# Fitting an antibody to the strands of HicA

A surface that mixes acidic, basic and aromatic side chains poses a chemical problem: a binder must cover the rings while compensating any charges it takes out of water. The HicA toxin of a Streptomyces toxin-antitoxin system presented such a surface to an antibody Fv. All structures and binding outcomes here were predicted by computer, not measured.

Target: MASKKDTRQLIKKLESQGFDVTLRNGHYRVFKDGKFVQVMPSTPSDSRGLKNAMAYFKRAGFQP

Starting Fv: VH: QVQLVQSGAEVKKPGASVKVSCKASGYTFEYTNIHWVRQAPGQGLEWMGNIRIKNGRTNYAEKFKNRVTMTRDTSISTAYMELSRLRSDDTAVYYCARDENYDYIDYWGQGTLVTVSS VL: DIVMTQSPLSLPVTPGEPASISCRSSQNLLDSLGDNYLEWYLQKPGQSPQLLIYKASNRASGVPDRFSGSGSGTDFTLKISRVEAEDVGVYYCFQSLDTPYTFGQGTKVEIK

Folding the sequences together gives this model.
Amino acid sequence: MASKKDTRQLIKKLESQGFDVTLRNGHYRVFKDGKFVQVMPSTPSDSRGLKNAMAYFKRAGFQP
Amino acid sequence: QVQLVQSGAEVKKPGASVKVSCKASGYTFEYTNIHWVRQAPGQGLEWMGNIRIKNGRTNYAEKFKNRVTMTRDTSISTAYMELSRLRSDDTAVYYCARDENYDYIDYWGQGTLVTVSS
Amino acid sequence: DIVMTQSPLSLPVTPGEPASISCRSSQNLLDSLGDNYLEWYLQKPGQSPQLLIYKASNRASGVPDRFSGSGSGTDFTLKISRVEAEDVGVYYCFQSLDTPYTFGQGTKVEIK
């Protein structure tokens, strides 16, 4: 599962592909071209939540 | 204290371009978005686009996409909006406004009147 | 585009009485954490717009408690519990969920 290091790496990859990621109240909010895409938790151990968030990122054009 | 100070009023002929500046002070410019919003006389507010200061990435409303360019110069904490091929219905007050990282717009500039007359 | 529809467009009020402005969006403005990307602005005569309410219901700093925002998803309301003369101007709702970001048409509040 996800670690803080893995989360930081995912954020960097998202940002390199034109996504913007902001941290607010313990959650990362992810935007593409000014449109809200999805949140992901800042805590790394929720594999089901991350898998769901990843699906939204992929629909917005993210290539993992 | 957050301030957005815009350049002065402009009068232009149809077909010309205008470039409005917006100088920010009192906060960390880099971690914000600057939005541009216009208001024709007696009309409502119209969002034109924004720029993320951190990386210069822009989002433009489709209506303006082929005529507007939004830029920034982080060394002087200033954002710019340039509108080309002006026509009389571009006469409006042009506002800059900021948000912090896609949260909400909280501070507005004083507005810049651009008059386009033939 | 997300269409924001305000009603009424003109609202004559008597000082001391309540006022209510409705805003409806063509799409759900709620994110997965329960935040609505909906703001209310007041533009007083001759002035720039000023923020009143963010995230549908939070008063901005310095905004009097007679202003309140409510609603979620697609239907939102701004209420002024006791209108004062300084409250005249045009009120706009605004969505910042998806580009192009859009304003409602504005509601002109004036003393009758």
């Amino acid at each position: 599962m996800a670690s803080k290091k893995d989360t930081r790496q995912l954020i960097k990859k998202l940002e390199s592909q034109g996504f913007d990621v902001t941290l607010r109240n313990g959650h990362y909010r992810v935007f593409k071209d000014g449109k809200f895409v999805q949140v992901m938790p800042s805590t790394p151990s929720d594999s089901r939540g991350l898998k769901n968030a990843m699906a939204y990122f992929k629909r917005a054009g993210f290539q993992p | 204290q957050v301030q957005l100070v815009q350049s002065g009023a402009e009068v232009k002929k149809p077909g010309a371009s205008v470039k409005v500046s917006c100088k920010a002070s009192g906060y960390t410019f880099e971690y914000t978005n600057i939005h541009w919003v216009r208001q024709a006389p007696g009309q409502g507010l119209e969002w034109m686009g924004n720029i993320r200061i951190k990386n210069g990435r822009t989002n433009y409303a489709e209506k303006f996409k082929n005529r507007v360019t939004m830029t920034r110069d982080t060394s002087i904490s200033t954002a710019y909006m340039e509108l080309s091929r002006l026509r009389s219905d571009d006469t409006a007050v042009y506002y800059c406004a900021r948000d912090e990282n896609y949260d909400y717009i909280d501070y507005w500039g004083q507005g810049t009147l651009v008059t386009v007359s033939s | 585009d997300i269409v924001m529809t305000q009603s009424p467009l003109s609202l004559p009020v008597t000082p001391g009485e309540p006022a209510s402005i409705s805003c409806r969006s063509s799409q759900n403005l709620l994110d997965s954490l329960g935040d609505n990307y909906l703001e209310w602005y007041l533009q007083k005569p001759g002035q720039s717009p000023q923020l009143l309410i963010y995230k549908a219901s939070n008063r901005a700093s310095g905004v009097p408690d007679r202003f309140s925002g409510s609603g979620s998803g697609t239907d939102f309301t701004l209420k002024i519990s006791r209108v004062e003369a300084e409250d005249v101007g045009v009120y706009y709702c605004f969505q910042s969920l998806d580009t192009p970001y859009t304003f409602g048409q504005g509601t002109k509040v004036e003393i009758k």

Numbering is sequential along each chain. Binder residues are marked HC (heavy chain) or LC (light chain), and unmarked residues belong to the target.

Initially, HC Arg52 and HC Arg57 formed salt bridges with Asp20, HC Asp103 with Arg24, and LC Asp98 with Lys35, while HC Tyr102 and LC Tyr37 lay against Phe31. Each mutant was made from, and compared with, the best design so far, called the incumbent.

## HC N59G and LC D98N/Y101S

Put simply, HC N59G with LC D98N/Y101S was predicted to make the antibody stick less tightly. HC Asn59 had touched Asp33, LC Asp98 had paired with Lys35, and LC Tyr101 had hydrogen-bonded to the Gly34 backbone. The mutant could not be placed reliably, leaving the cause unresolved, and the starting design stayed.

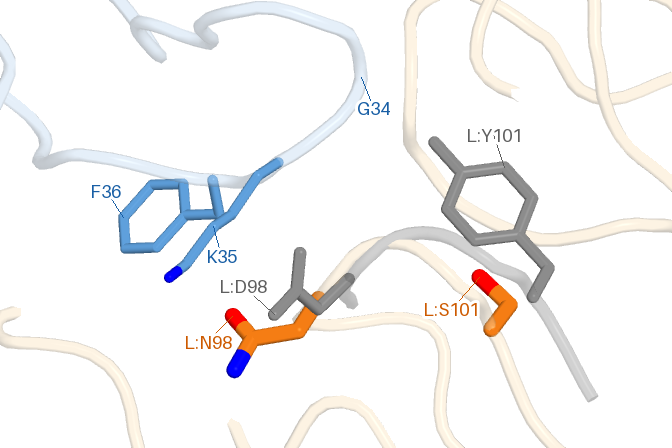
LC D98N/Y101S beside target Gly34, Lys35 and Phe36, with old side chains gray, new ones orange and target residues blue. Dashes in these pictures mark polar contacts in a single prediction; a bond that most other predictions lack is treated as absent in the text.

## HC Y31K/N101D and LC Y37W

In the modelled complex, HC Y31K/N101D with LC Y37W was strongly affinity-enhancing, and this mutant became the incumbent. LC Trp37 reached Phe36 as well as Phe31, plausibly because its larger ring covered more of the aromatic patch. HC Asp101 added a hydrogen bond to Thr22, which the asparagine had only rested against. HC position 31 made no steady contact before or after.

Elsewhere, HC Arg52 gained a hydrogen bond to the Val21 backbone and LC Lys55 no longer sat near the like-charged Arg24, although LC Asp35 lost its salt bridge to Arg29. No single substitution could be credited.

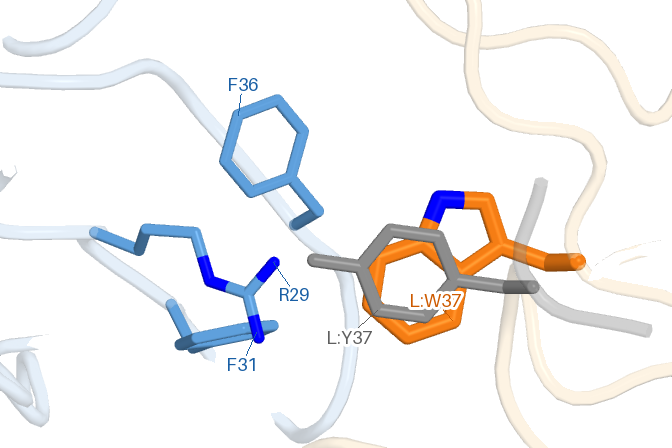
LC Y37W beside target Arg29, Phe31 and Phe36.

## HC Y102D and LC L33V/T99V

The predicted effect of HC Y102D with LC L33V/T99V on binding was sharply negative. HC Tyr102 had engaged Asp20, Phe31 and the Arg29 backbone, LC Leu33 had covered Phe36 and Val39, and LC Thr99 had hydrogen-bonded to the Asp33 backbone. No dependable complex emerged, so repulsion between the new carboxylate and Asp20 remained a conjecture.

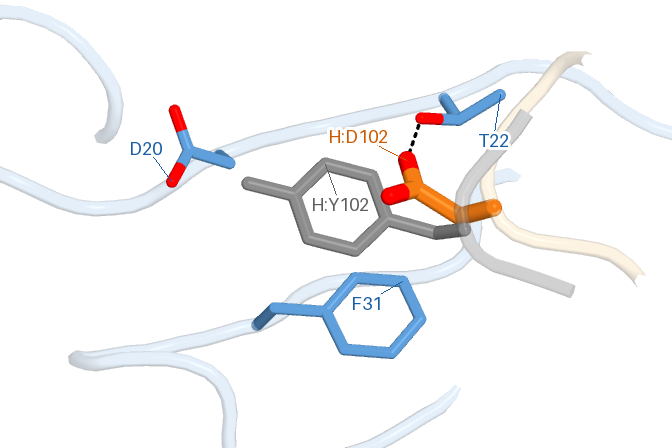
HC Y102D beside target Asp20, Thr22 and Phe31.

## HC N55P/R57F and LC D35T

The thing to know about HC N55P/R57F with LC D35T is that it greatly weakened the predicted interaction. HC Asn55 and HC Arg57 had both held Asp20, whereas LC Asp35 only grazed Arg29. The mutant's placement was uncertain, but neither proline nor phenylalanine has a side chain able to hydrogen-bond to a carboxylate.

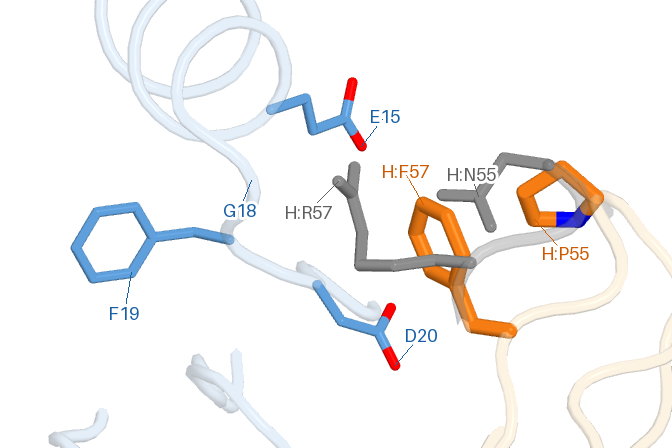
HC N55P/R57F beside target Glu15, Gly18, Phe19 and Asp20.

## LC D98E

Against this target, LC D98E was computed to be favorable, and the mutant became the incumbent. Glutamate kept the salt bridge to Lys35, while LC Ser32 gained a hydrogen bond to the Val37 backbone and contact with Tyr56. The extra methylene may have let the light chain settle without breaking the charge pair.

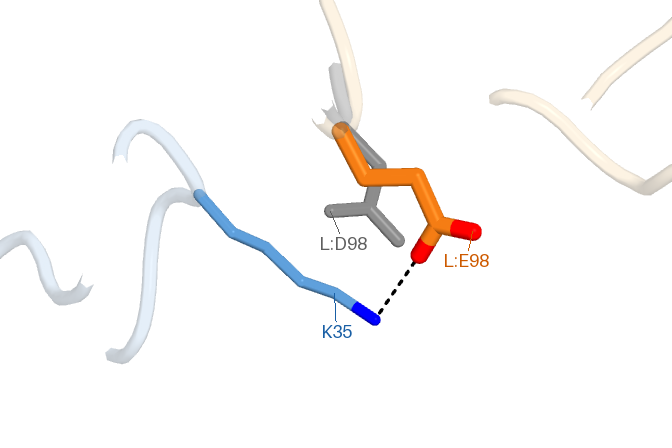
LC D98E beside target Lys35.

## HC R52F

In short, HC R52F was predicted to make the antibody hold far less tightly. The arginine had paired with Asp20 and hydrogen-bonded to the Val21 backbone. A phenyl ring can do neither, which probably explains why no convincing binding arrangement was found.

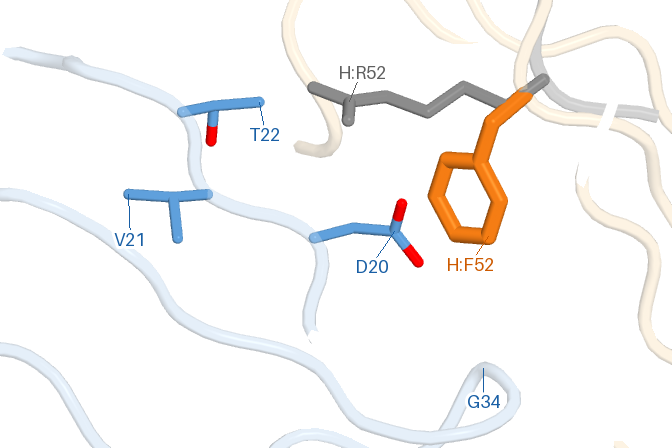
HC R52F beside target Asp20, Val21, Thr22 and Gly34.

## HC R52G/D103Y and LC L33Y

For the modelled complex, HC R52G/D103Y with LC L33Y was a strongly affinity-reducing change. HC Gly52 lost hold of Asp20 and Val21, and HC Tyr103 touched Arg24 without the former salt bridge. LC Tyr33 still covered Phe36 and Val39, but the antibody shifted on the target. The lost charge pairs were a likely cause.

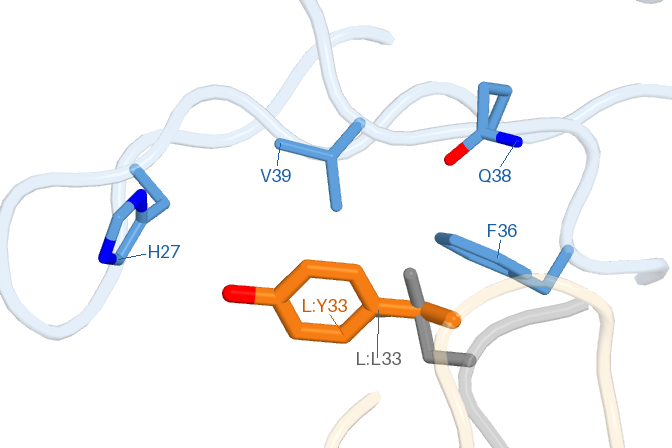
LC L33Y beside target His27, Phe36, Gln38 and Val39.

## LC S96T/E98D/Y101I

The computed effect of LC S96T/E98D/Y101I on binding was strongly negative. LC Asp98 touched Lys35 without a salt bridge, LC Ile101 lost the hydrogen bond to Gly34, and LC Thr96 gave up a marginal contact there. Aspartate had bridged to Lys35 in earlier designs, so the neighboring substitutions may have disturbed this loop.

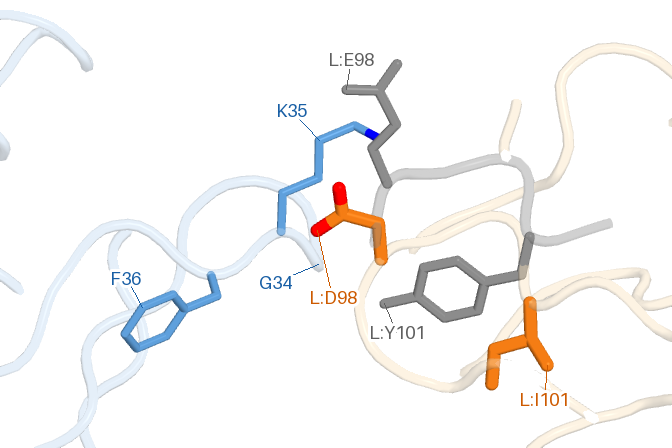
LC E98D/Y101I beside target Gly34, Lys35 and Phe36.

## LC L33F/E98P/T99S

The main point about LC L33F/E98P/T99S is that it greatly weakened the modelled interaction. LC Pro98 offered Lys35 no charge, LC Ser99 lost the hydrogen bond to the Asp33 backbone, and LC Phe33 exchanged Phe36 for His27. A restored salt bridge from LC Asp35 to Arg29 apparently could not compensate.

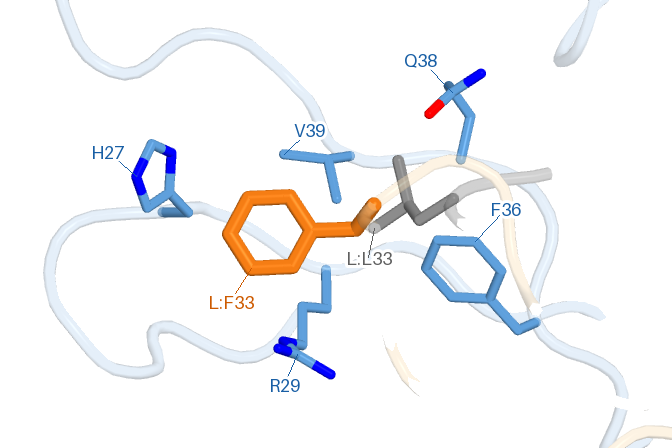
LC L33F beside target His27, Arg29, Phe36, Gln38 and Val39.

## HC D103N and LC L97F/Y101R

HC D103N with LC L97F/Y101R had no appreciable predicted effect, and the incumbent stayed. HC Asn103 remained against Arg24 without a salt bridge, LC Phe97 met Lys35 more fully than leucine had, and LC Arg101 kept the hydrogen bond to Gly34. Gains and losses may have cancelled.

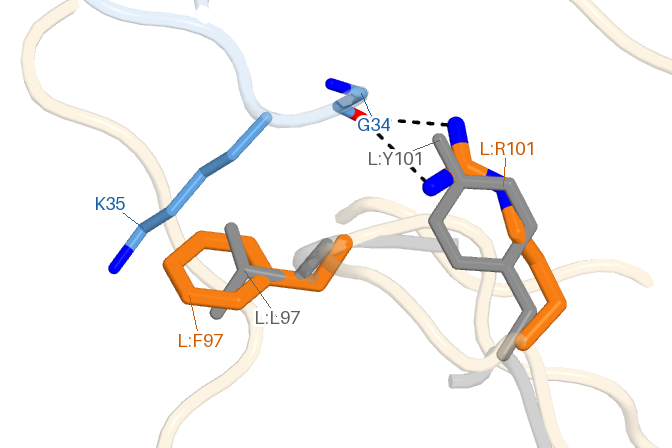
LC L97F/Y101R beside target Gly34 and Lys35.

## LC E98Y

Put simply, LC E98Y was expected to make the antibody stick much less tightly. Tyrosine still lay against Lys35 but lost the salt bridge, and LC Ser32 let go of Val37 and Tyr56. This lone substitution suggested that the site rewarded a negative charge more than bulk.

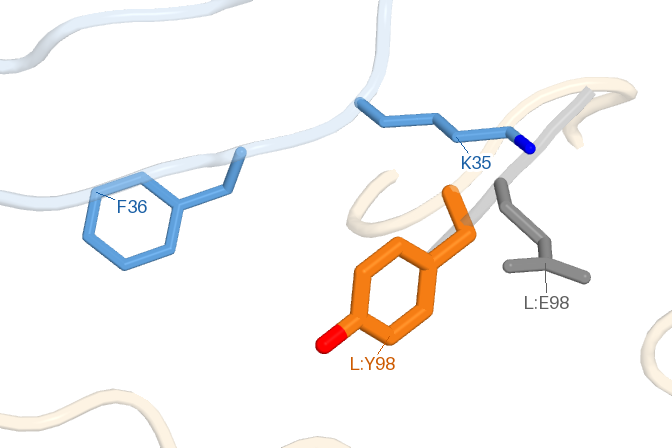
LC E98Y beside target Lys35 and Phe36.

## HC R57H/Y102E and LC L97Q

HC R57H/Y102E with LC L97Q was predicted to be a strongly affinity-reducing change. HC Arg57 and HC Tyr102 had both engaged Asp20, while LC Leu97 only brushed the target. The new contacts could not be established, but removing a positive charge and adding a negative one near Asp20 was probably costly.

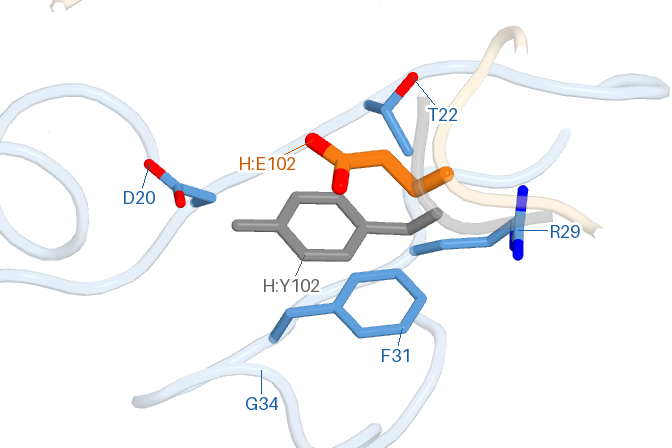
HC Y102E, laid onto the earlier design's pose, beside target Asp20, Thr22, Arg29, Phe31 and Gly34.

## LC W37S

The effect of LC W37S on predicted binding was negative. Tryptophan had spanned Phe31 and Phe36, whereas serine made no steady contact, and LC Leu33 also lost Phe36. A small polar side chain presumably left the aromatic patch poorly covered.

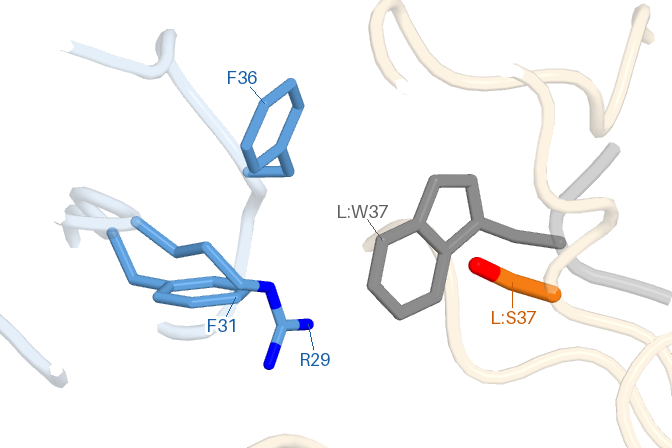
LC W37S beside target Arg29, Phe31 and Phe36.

## LC Y101R

The thing to know about LC Y101R alone is that it weakened the predicted interaction. Arginine preserved the hydrogen bond to the Gly34 backbone, so its own contacts did not explain the result. Elsewhere, HC Asn59 lost Asp33 and LC Ser32 lost Val37. The accompanying substitutions in the earlier neutral mutant may have offset this cost.

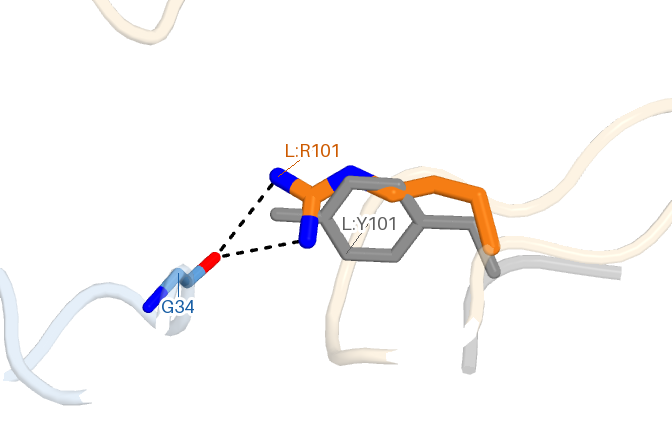
LC Y101R beside target Gly34.

## HC R57K and LC T99V/Y101W

Against this target, HC R57K with LC T99V/Y101W was computed to be highly unfavorable. The replaced residues had held Asp20 and the backbone of Asp33 and Gly34. Lysine kept the positive charge, but without a trustworthy structure its effect could not be separated from that of losing the light-chain hydroxyls.

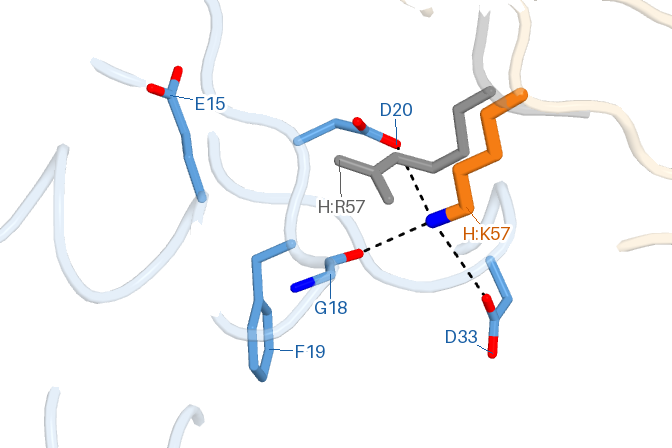
HC R57K beside target Glu15, Gly18, Phe19, Asp20 and Asp33.

## HC R57I

In short, HC R57I was predicted to make the antibody stick far less tightly. Arginine had lain against Gly18 and paired with Asp20, and the mutant found no reliable placement. A branched hydrocarbon probably left that carboxylate inadequately compensated.

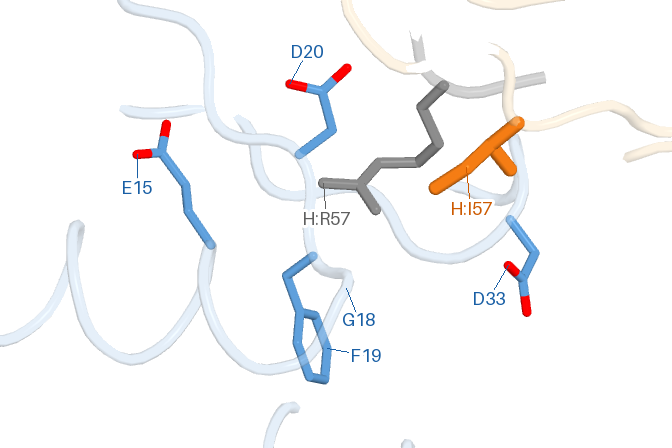
HC R57I beside target Glu15, Gly18, Phe19, Asp20 and Asp33.

## HC Y31K/N101D and LC Y37W/D98E together

The best design carried HC Y31K/N101D and LC Y37W/D98E. It was predicted to bind far better than the starting Fv, with moderate confidence in the modelled interface.

Final Fv: VH: QVQLVQSGAEVKKPGASVKVSCKASGYTFEKTNIHWVRQAPGQGLEWMGNIRIKNGRTNYAEKFKNRVTMTRDTSISTAYMELSRLRSDDTAVYYCARDEDYDYIDYWGQGTLVTVSS VL: DIVMTQSPLSLPVTPGEPASISCRSSQNLLDSLGDNWLEWYLQKPGQSPQLLIYKASNRASGVPDRFSGSGSGTDFTLKISRVEAEDVGVYYCFQSLETPYTFGQGTKVEIK

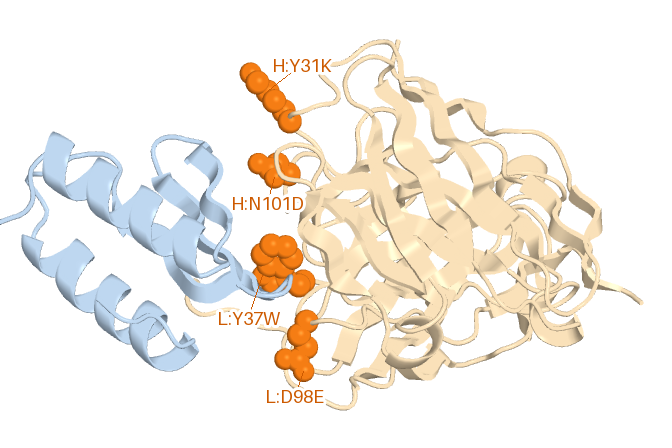
The final complex, with the target pale blue, the binder pale orange and side chains that differ from the start as orange spheres.

## What this target asked of a binder

The predictions favored positive charge and hydrogen-bond donors around Asp20, above all arginine at HC positions 52 and 57. They also favored a large aromatic, LC Trp37, across Phe31 and Phe36, and an acid facing Lys35, with glutamate preferred to aspartate at LC position 98. Beside Gly34, LC Tyr101 fared better than arginine. HC Asp101, HC Tyr102, LC Leu33 and LC Thr99 supplied further hydrogen bonds and nonpolar contact, although their contributions were never isolated.

The changes to avoid, by these predictions, were hydrophobic replacements for the arginines or the glutamate, a small polar residue over the aromatic patch and, less certainly, an acid in place of HC Tyr102 beside Asp20.